User: The target is a DUF1330 domain-containing protein: MTAYGLARLRPPAVLPEEVFEYLERIQATLDPYGGKFLVHGAPVQVREGDWPGGLVLIEFPSLAAAHEWYDSPAYREILHLRADHIPGDLILVEGCGPDHDSAALAAALRGAA

The starting antibody Fv is: VH: QVQLVQSGAEVKKPGSSVKVSCKASGYKFLFYQIHWVRQAPGQGLEWMGIIIQFFNVTYYNQRFKGRVTITADESTSTAYMELSSLRSEDTAVYYCARGVPRYGEFDYWGQGTLVTVSS VL: DIVMTQTPLSLSVTPGQPASISCRSSQSLQDKHGNNYLHWYLQKPGQSPQLLIYKGSTRASGVPDRFSGSGSGTDFTLKISRVEAEDVGVYYCMQALTDQFTFGQGTKLEIK

Here is the predicted structure of the unmutated complex.
Amino acid sequence: MTAYGLARLRPPAVLPEEVFEYLERIQATLDPYGGKFLVHGAPVQVREGDWPGGLVLIEFPSLAAAHEWYDSPAYREILHLRADHIPGDLILVEGCGPDHDSAALAAALRGAA
Amino acid sequence: QVQLVQSGAEVKKPGSSVKVSCKASGYKFLFYQIHWVRQAPGQGLEWMGIIIQFFNVTYYNQRFKGRVTITADESTSTAYMELSSLRSEDTAVYYCARGVPRYGEFDYWGQGTLVTVSS
Amino acid sequence: DIVMTQTPLSLSVTPGQPASISCRSSQSLQDKHGNNYLHWYLQKPGQSPQLLIYKGSTRASGVPDRFSGSGSGTDFTLKISRVEAEDVGVYYCMQALTDQFTFGQGTKLEIK
């Protein structure tokens, strides 16, 4: 099942050298785990609410692959370059797949008998 | 060549708003930042805020208390600064400047826009 | 906010003589790699400011080598080895360490 890494990041006005090093090295850490950037900080179009910051979205072939990447020696070596300098949140989440049925979810949540 | 060209001078009444434009050319607009700086007559430079276009992030000088809004339009390579609830003390030349992300220096500046607030 | 204090606020120099302008910050502008987030600008009469020195000591493109910057941490100096008529104007230091950018008060340089 396809999974995703999603981050909402609020970079400082001036990016320290560590952030540039992180950007240079991150793709090589993703490649062994099939990680692919889908969104890498492109401007968001806010329609409702508030979205302060940039969005990063990474696709993985599975949630296991996403966790293996995050815990990998290669990624752990560079993680601090981002985490120490850019406030934000990062999550890993499993996708619902192409056959997801939103109406079936509604029935389940109602407690259909 | 890098250029920042600002909109023309404006005369405003107290309590109104002003929106100054800054059109960038000669470089990749999303890879740099736009700062706004003002200078009251005979006074020094006062930083107003920044937009980091690539991340859609803004930071503002806290002294303006939410009166400043900075936006950008990537399709036209243009940044905007809007200052609301104008007072006579807001009479100044308003500059846009290109910020370099690595060290934060302002390497190119617009020509300045005089905003006069008079009753 | 980081307070930037320039001295002197005004300077009158005979052409060909050196000039020195000091900028002091209320906290260190140096990161753990030794980079100084301090920049110098010149605003000539009737003009927009222009970048002279960035990172405390690096000359911007096109800036004559009679301009030099030095210092680190909280204390920085801009020097002009031989002042020329075109150097008149107001010199500003600016810190870029935090998300609240601040300028010094400015130093007006005039020719005697």
């Amino acid at each position: 099942m396809t999974a995703y890494g999603l981050a909402r990041l609020r970079p400082p006005a001036v990016l320290p050298e560590e952030v540039f090093e992180y950007l240079e090295r991150i793709q090589a850490t993703l490649d062994p785990y099939g990680g692919k950037f889908l969104v890498h900080g492109a401007p968001v179009q806010v329609r409702e609410g508030d979205w302060p910051g940039g969005l990063v979205l990474i696709e993985f072939p599975s949630l296991a692959a996403a966790h293996e990447w995050y815990d990998s020696p290669a990624y752990r070596e560079i993680l601090h370059l981002r985490a120490d300098h850019i406030p934000g949140d990062l999550i890993l989440v499993e996708g619902c797949g192409p056959d997801h049925d939103s109406a079936a979810l509604a029935a389940a949540l109602r407690g259909a008998a | 060549q890098v250029q920042l060209v600002q909109s023309g001078a404006e005369v405003k009444k107290p309590g109104s708003s002003v929106k100054v434009s800054c059109k960038a050319s000669g470089y990749k607009f999303l890879f740099y930042q736009i700062h706004w700086v003002r200078q009251a007559p005979g006074q020094g430079l006062e930083w107003m805020g920044i937009i980091i276009q690539f991340f859609n992030v803004t930071y503002y000088n806290q002294r303006f208390k939410g009166r400043v809004t900075i936006t950008a339009d990537e399709s036209t390579s243009t940044a905007y600064m809007e200052l609301s609830s104008l007072r006579s003390e807001d009479t100044a030349v308003y500059y846009c400047a290109r910020g370099v992300p690595r060290y934060g220096e302002f390497d190119y500046w617009g020509q300045g826009t005089l905003v006069t607030v008079s009753s | 906010d980081i307070v930037m204090t320039q001295t002197p606020l005004s300077l009158s120099v005979t052409p060909g003589q050196p000039a020195s302008i000091s900028c002091r910050s209320s906290q260190s502008l140096q990161d753990k790699h030794g980079n100084n987030y301090l920049h110098w600008y010149l605003q000539k009469p009737g003009q927009s400011p222009q970048l002279l020195i960035y990172k405390g000591s690096t000359r911007a493109s096109g800036v004559p080598d009679r301009f030099s910057g030095s210092g680190s941490g909280t204390d920085f100096t801009l020097k002009i080895s031989r002042v020329e008529a075109e150097d008149v104007g107001v010199y500003y230091c600016m810190q870029a360490l935090t998300d609240q950018f601040t300028f010094g008060q400015g130093t007006k340089l005039e020719i005697k």

Where do they meet?

Advisor: The site centres on target Arg10 to Leu15, a mostly loop stretch, and extends to helical Glu17, Glu18 and Phe20 and to patches around Gly41 and Gly53. All structures and outcomes here are computed, with no binding measured. Numbering runs sequentially along each chain, and antibody residues are marked heavy or light.

User: What does heavy Q33Y do?

Advisor: Heavy Gln33 hydrogen-bonds to the backbone of target Ala13. With tyrosine, the design ranks lower. The new residue cannot be placed reliably, so it is only a guess that the ring is too large to keep that bond.

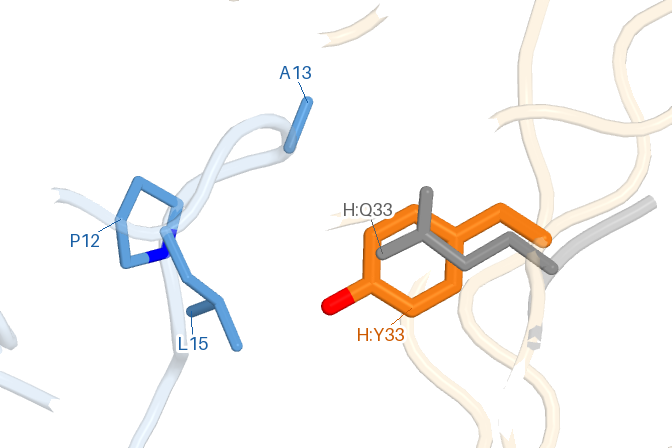
Heavy Q33Y is shown with the old side chain gray, the new one orange, and target Pro12, Ala13 and Leu15 blue. Only one of the repeated predictions is pictured each time, with dashes for its possible hydrogen bonds; the text follows the consensus of the predictions, so the two can differ.

User: And heavy F54T?

Advisor: Heavy Phe54 rests against target Gly41. The mutation is predicted to be neutral. Threonine only grazes target Gly41 and Pro43, while the backbone bond from heavy Phe55 shifts from target Gly54 to Gly53. The ring at heavy 54 seems dispensable.

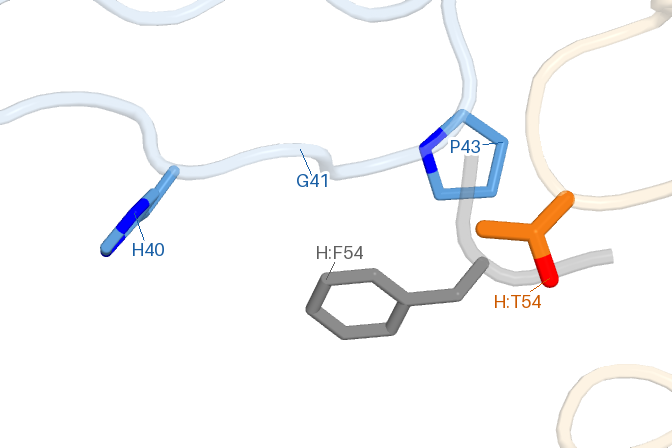
Heavy F54T is shown with target His40, Gly41 and Pro43.

User: What about heavy F55R + Y59W?

Advisor: Heavy Phe55 contacts target Pro11 and shares a backbone bond with Gly54; heavy Tyr59 bonds to the target Pro11 backbone and covers Pro12 and Ala13. Computed binding goes down sharply. Neither replacement has a dependable position, so contacts cannot show which is responsible. The starting design remains the reference for comparison.

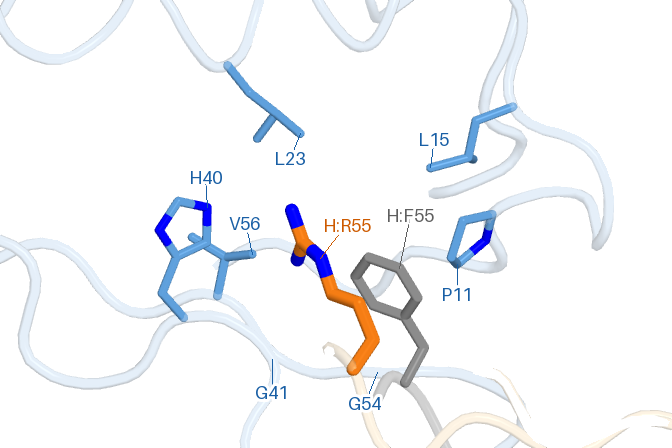
Heavy F55R appears with target residues including Pro11, Leu15 and Gly54.

User: How does heavy I52M fare?

Advisor: Heavy Ile52 lies against target Ala13. The modelled interface improves, making this the reference. Methionine also reaches target Pro12, heavy Phe55 gains target Leu15, and heavy Asn56 meets target Val44 and bonds to the Trp51 backbone. A flexible, unbranched side chain may let the heavy CDR2 loop settle closer.

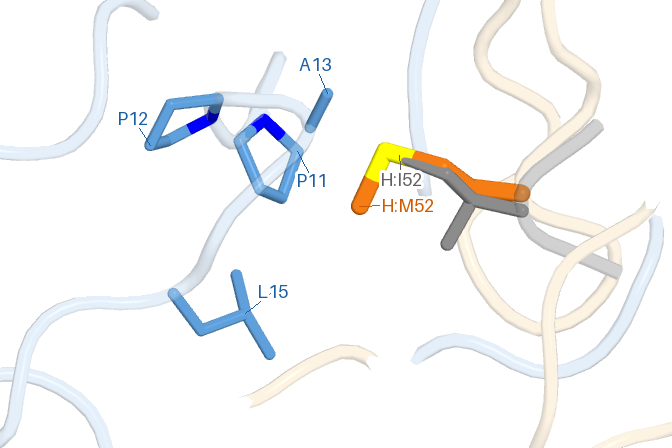
Heavy I52M is shown with target Pro11, Pro12, Ala13 and Leu15.

User: What happens with heavy F55Y?

Advisor: Heavy Phe55 now touches target Pro11 and Leu15, with its backbone bonded to Gly54. Tyrosine is predicted to destabilize the complex. It touches target Pro11 and Gly54 but loses Leu15 and the bond, and heavy Asn56 lets go of target Val44, Trp51 and Gly53. The hydroxyl probably fits these nonpolar surroundings poorly.

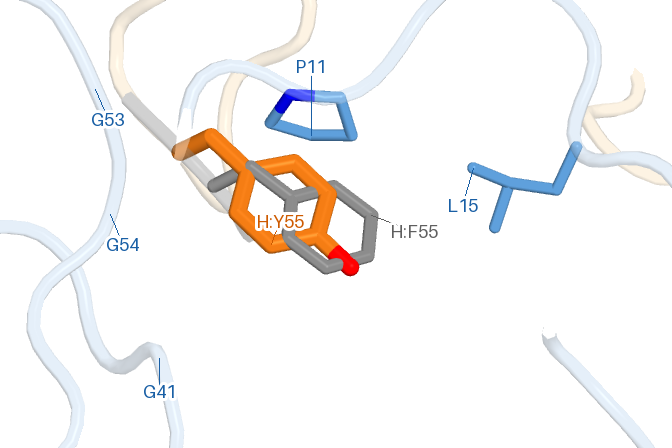
Heavy F55Y appears with target Pro11, Leu15 and Gly54.

User: And heavy N56W?

Advisor: Heavy Asn56 touches target Val44 and bonds to the backbone at Trp51 and Gly53. The ranking hardly moves, and the reference stays. Tryptophan leans on target Pro43 instead, while heavy Phe55 gains contacts with target Gly41 and Gly54 but loses Leu15. These exchanges may cancel out.

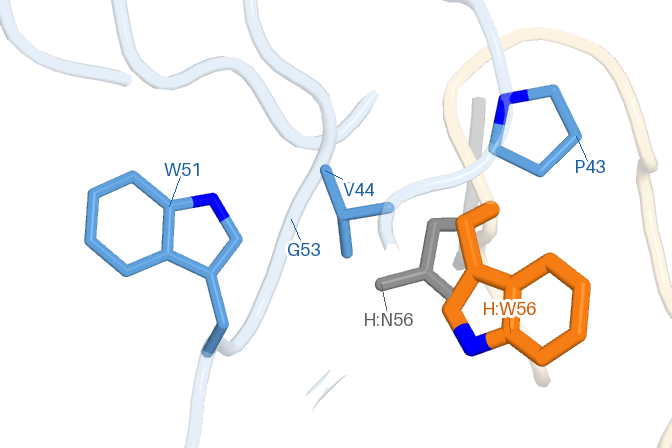
Heavy N56W is shown with target Pro43, Val44, Trp51 and Gly53.

User: What does heavy G104E change?

Advisor: Heavy Gly104 just brushes target Val14. Computed binding goes down. Glutamate presses against Val14, but heavy Gln33 and Pro101 lose their bonds to target Ala13 and Leu15, respectively. Despite some contacts gained elsewhere, the added bulk probably displaces the target loop.

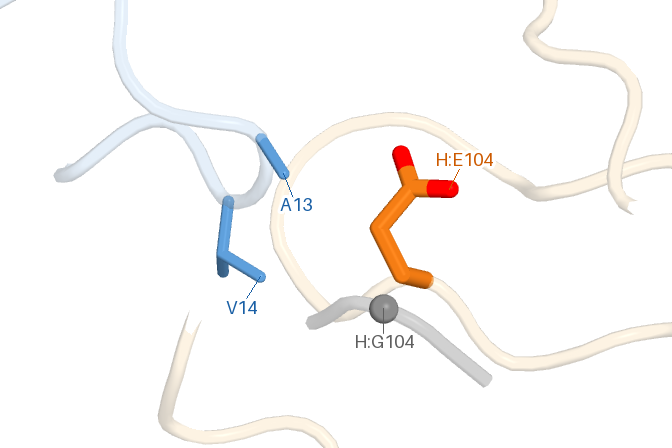
Heavy G104E appears with target Ala13 and Val14.

User: Suppose the step is heavy M52Y + N56I?

Advisor: Heavy Met52 covers target Pro12 and Ala13, and heavy Asn56 holds target Val44, Trp51 and Gly53. The modelled interface deteriorates greatly. Tyrosine moves to target Leu15, and isoleucine touches target Pro43 and Val44 without the hydrogen bonds. Crowding and lost bonds may both contribute, but neither mutation is tested alone.

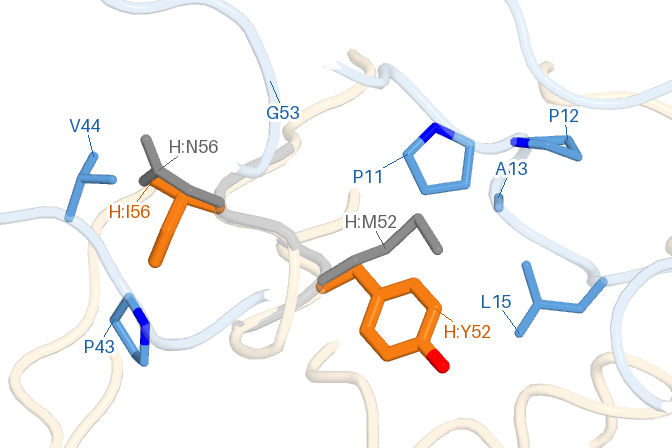
Heavy M52Y + N56I is shown with target Pro12, Ala13, Leu15, Pro43 and Val44.

User: What about light D99I?

Advisor: Light Asp99 touches target Pro12 and bonds to the Ala13 backbone. The mutation is predicted to be deleterious. Isoleucine sits against Ala13, but its side chain cannot hydrogen-bond, which likely explains the loss.

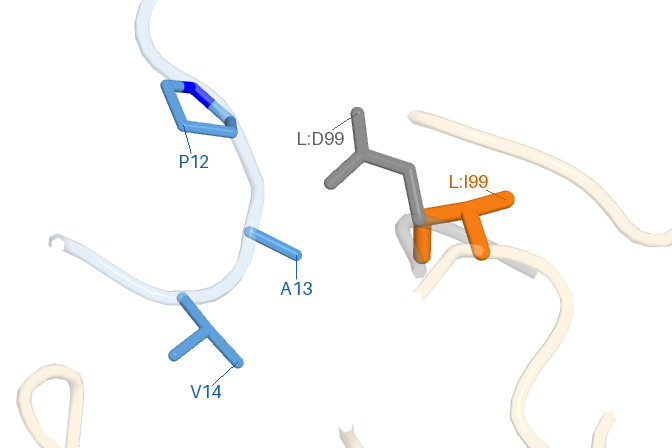
Light D99I appears with target Pro12, Ala13 and Val14.

User: And light F101G?

Advisor: Light Phe101 lies across target Ala13 and Val14. This step ranks lower. Glycine makes no lasting contact, and heavy Asn56 loses its hold on target Val44, Trp51 and Gly53. The ring probably supplies a nonpolar support that positions the target.

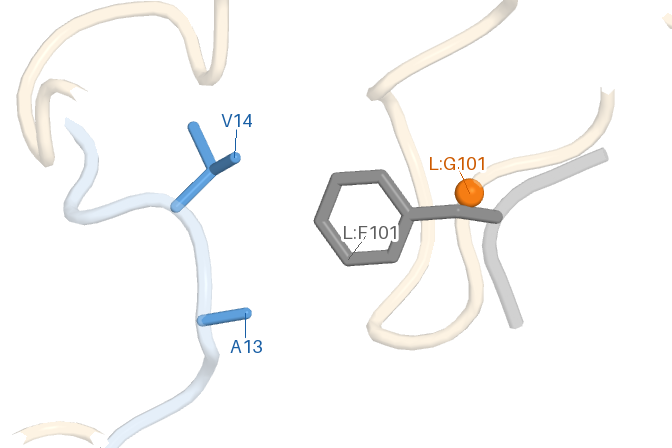
Light F101G is shown with target Ala13 and Val14.

User: How does heavy Y103F compare?

Advisor: Heavy Tyr103 only skims target Val14. Computed binding is essentially unchanged, so tyrosine stays. Phenylalanine makes the same faint contact, suggesting that the hydroxyl contributes little.

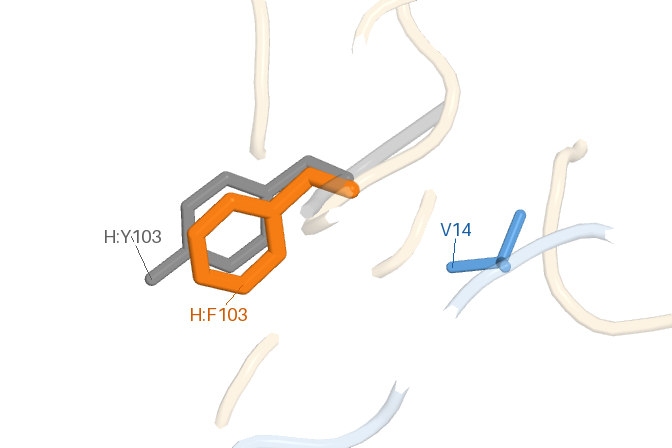
Heavy Y103F appears with target Val14.

User: What follows from heavy I50P + V57A?

Advisor: Heavy Ile50 contacts target Ala13, and heavy Val57 contacts target Arg10 and Gly53. The pair is predicted to destabilize the complex. Proline scarcely reaches Ala13, alanine has no persistent contact, and heavy Asn56 and Thr58 lose bonds to the target. Shorter side chains may leave gaps, or proline may distort the backbone; the effects cannot be separated.

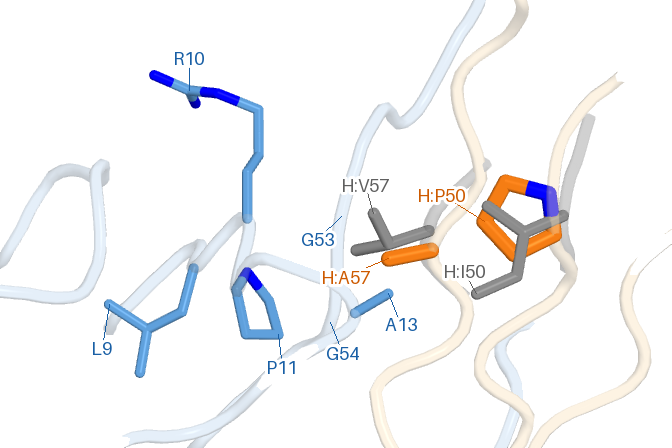
Heavy I50P + V57A is shown with target Arg10, Ala13 and Gly53.

User: And heavy T58D + light A96V?

Advisor: Heavy Thr58 bonds through its backbone to target Arg10, and light Ala96 grazes target Val14. The design ranks higher, and both mutations enter the reference. Aspartate keeps the bond, valine fits against Val14, and heavy Asn56 gains contact with target Gly53 as heavy Val57 loses it. Fuller nonpolar contact or negative charge near Arg10 could help, though no salt bridge appears there and neither mutation is isolated.

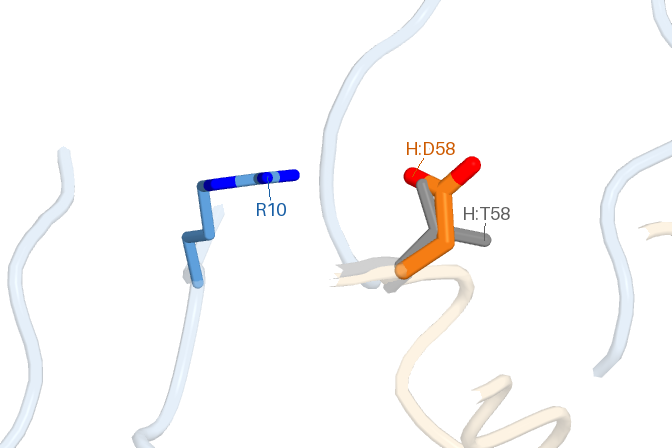
Heavy T58D appears with target Arg10.

User: What about heavy Y103R + G104Y?

Advisor: Both original residues make only glancing contact with target Val14. The pair is predicted to be strongly deleterious. Neither new side chain can be located with confidence. Crowding at heavy 104 would agree with G104E, but the arginine may also matter.

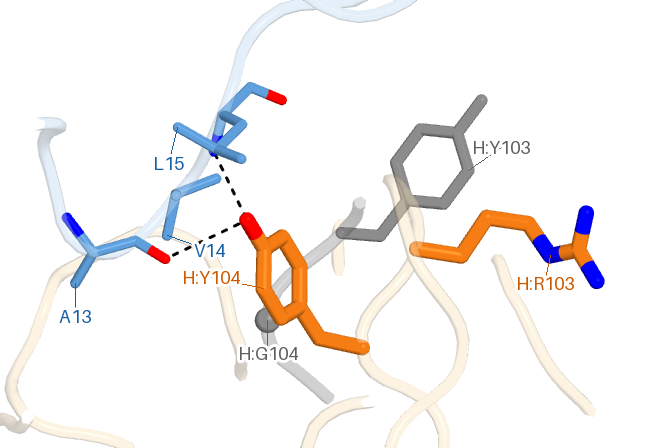
Heavy Y103R + G104Y is shown with target Ala13, Val14 and Leu15.

User: What does heavy Y59F do?

Advisor: Heavy Tyr59 now lies along target Arg10 to Ala13, bonding to the Arg10 and Pro11 backbone. The design ranks about level, leaving the reference unchanged. Phenylalanine keeps target Pro12 and Ala13 but drops those bonds, and heavy Asp58 loses its bond to target Arg10. The ring seems to matter more than the hydroxyl.

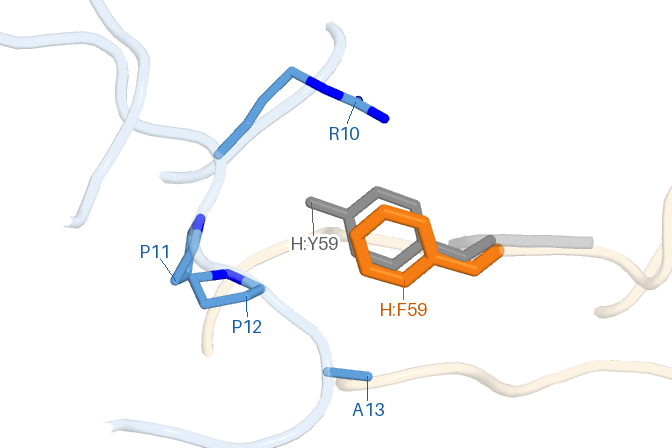
Heavy Y59F appears with target Arg10 through Ala13.

User: And heavy Y59E + Y103M?

Advisor: Heavy Tyr59 spans that same stretch, while heavy Tyr103 brushes target Val14. The modelled interface deteriorates. Glutamate trades the ring's contacts for a salt bridge with target Arg10, methionine remains marginal, and heavy Pro101 and Arg102 lose some contact with target Leu15 and Glu17. Losing the heavy 59 ring is a plausible cause, though it is not tested alone.

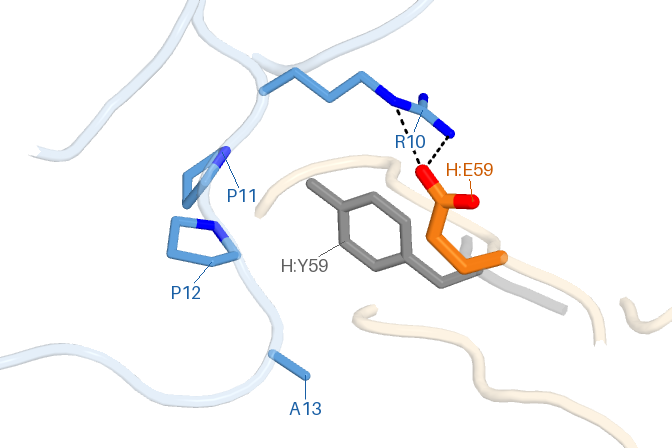
Heavy Y59E is shown with target Arg10 through Ala13.

User: How does heavy F54M fare?

Advisor: Heavy Phe54 still rests on target Gly41. Computed binding goes up, and this becomes the reference. Methionine keeps that contact, heavy Arg102 gains target Pro16, and heavy Asp58 loses its bond to target Arg10. These changes do not clearly explain the gain.

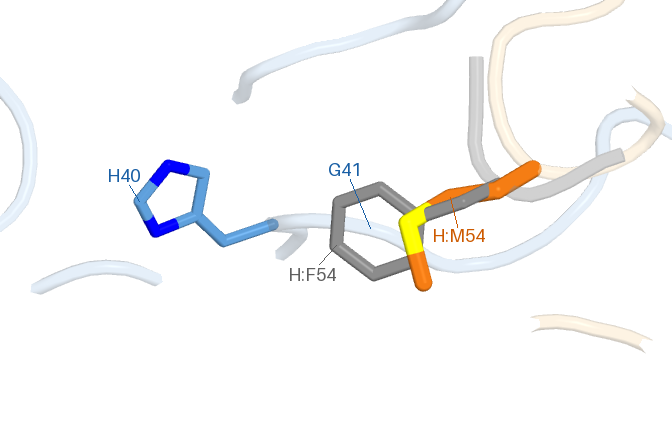
Heavy F54M appears with target His40 and Gly41.

User: Which design comes out best overall?

Advisor: It carries heavy I52M + F54M + T58D and light A96V: VH: QVQLVQSGAEVKKPGSSVKVSCKASGYKFLFYQIHWVRQAPGQGLEWMGIIMQMFNVDYYNQRFKGRVTITADESTSTAYMELSSLRSEDTAVYYCARGVPRYGEFDYWGQGTLVTVSS VL: DIVMTQTPLSLSVTPGQPASISCRSSQSLQDKHGNNYLHWYLQKPGQSPQLLIYKGSTRASGVPDRFSGSGSGTDFTLKISRVEAEDVGVYYCMQVLTDQFTFGQGTKLEIK

It ranks far higher than the start, with moderate confidence in its predicted interface.

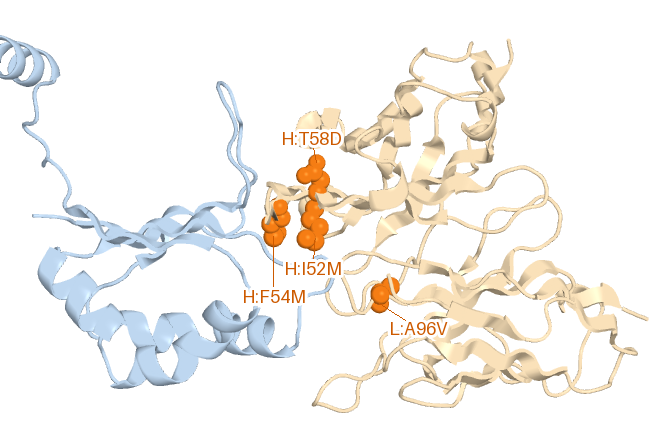
The whole complex shows the target in pale blue, the antibody in pale orange and the mutated side chains as orange spheres.

User: What does this target want from a binder?

Advisor: The predictions favor nonpolar side chains fitted around target Pro11 to Leu15: heavy Ile50, Met52 and Phe55, tyrosine or phenylalanine at heavy 59, and light Phe101, perhaps helped by light Val96. They also favor hydrogen bonds to that loop's backbone from heavy Gln33, light Asp99 and the heavy Pro101 backbone. Beside target Gly41, methionine does best among the residues tried at heavy 54. Salt bridges join heavy Arg102 to target Glu17 and light Lys32 to target Glu18, although no step tests them.

The predictions argue against tyrosine at heavy 33 or 55, added bulk at heavy 104, isoleucine at light 99 and removal of the light 101 ring. Less certainly, since the evidence comes from paired mutations, they discourage charge at heavy 55 or 59, a large ring at heavy 52 and trimming heavy 50 and 57.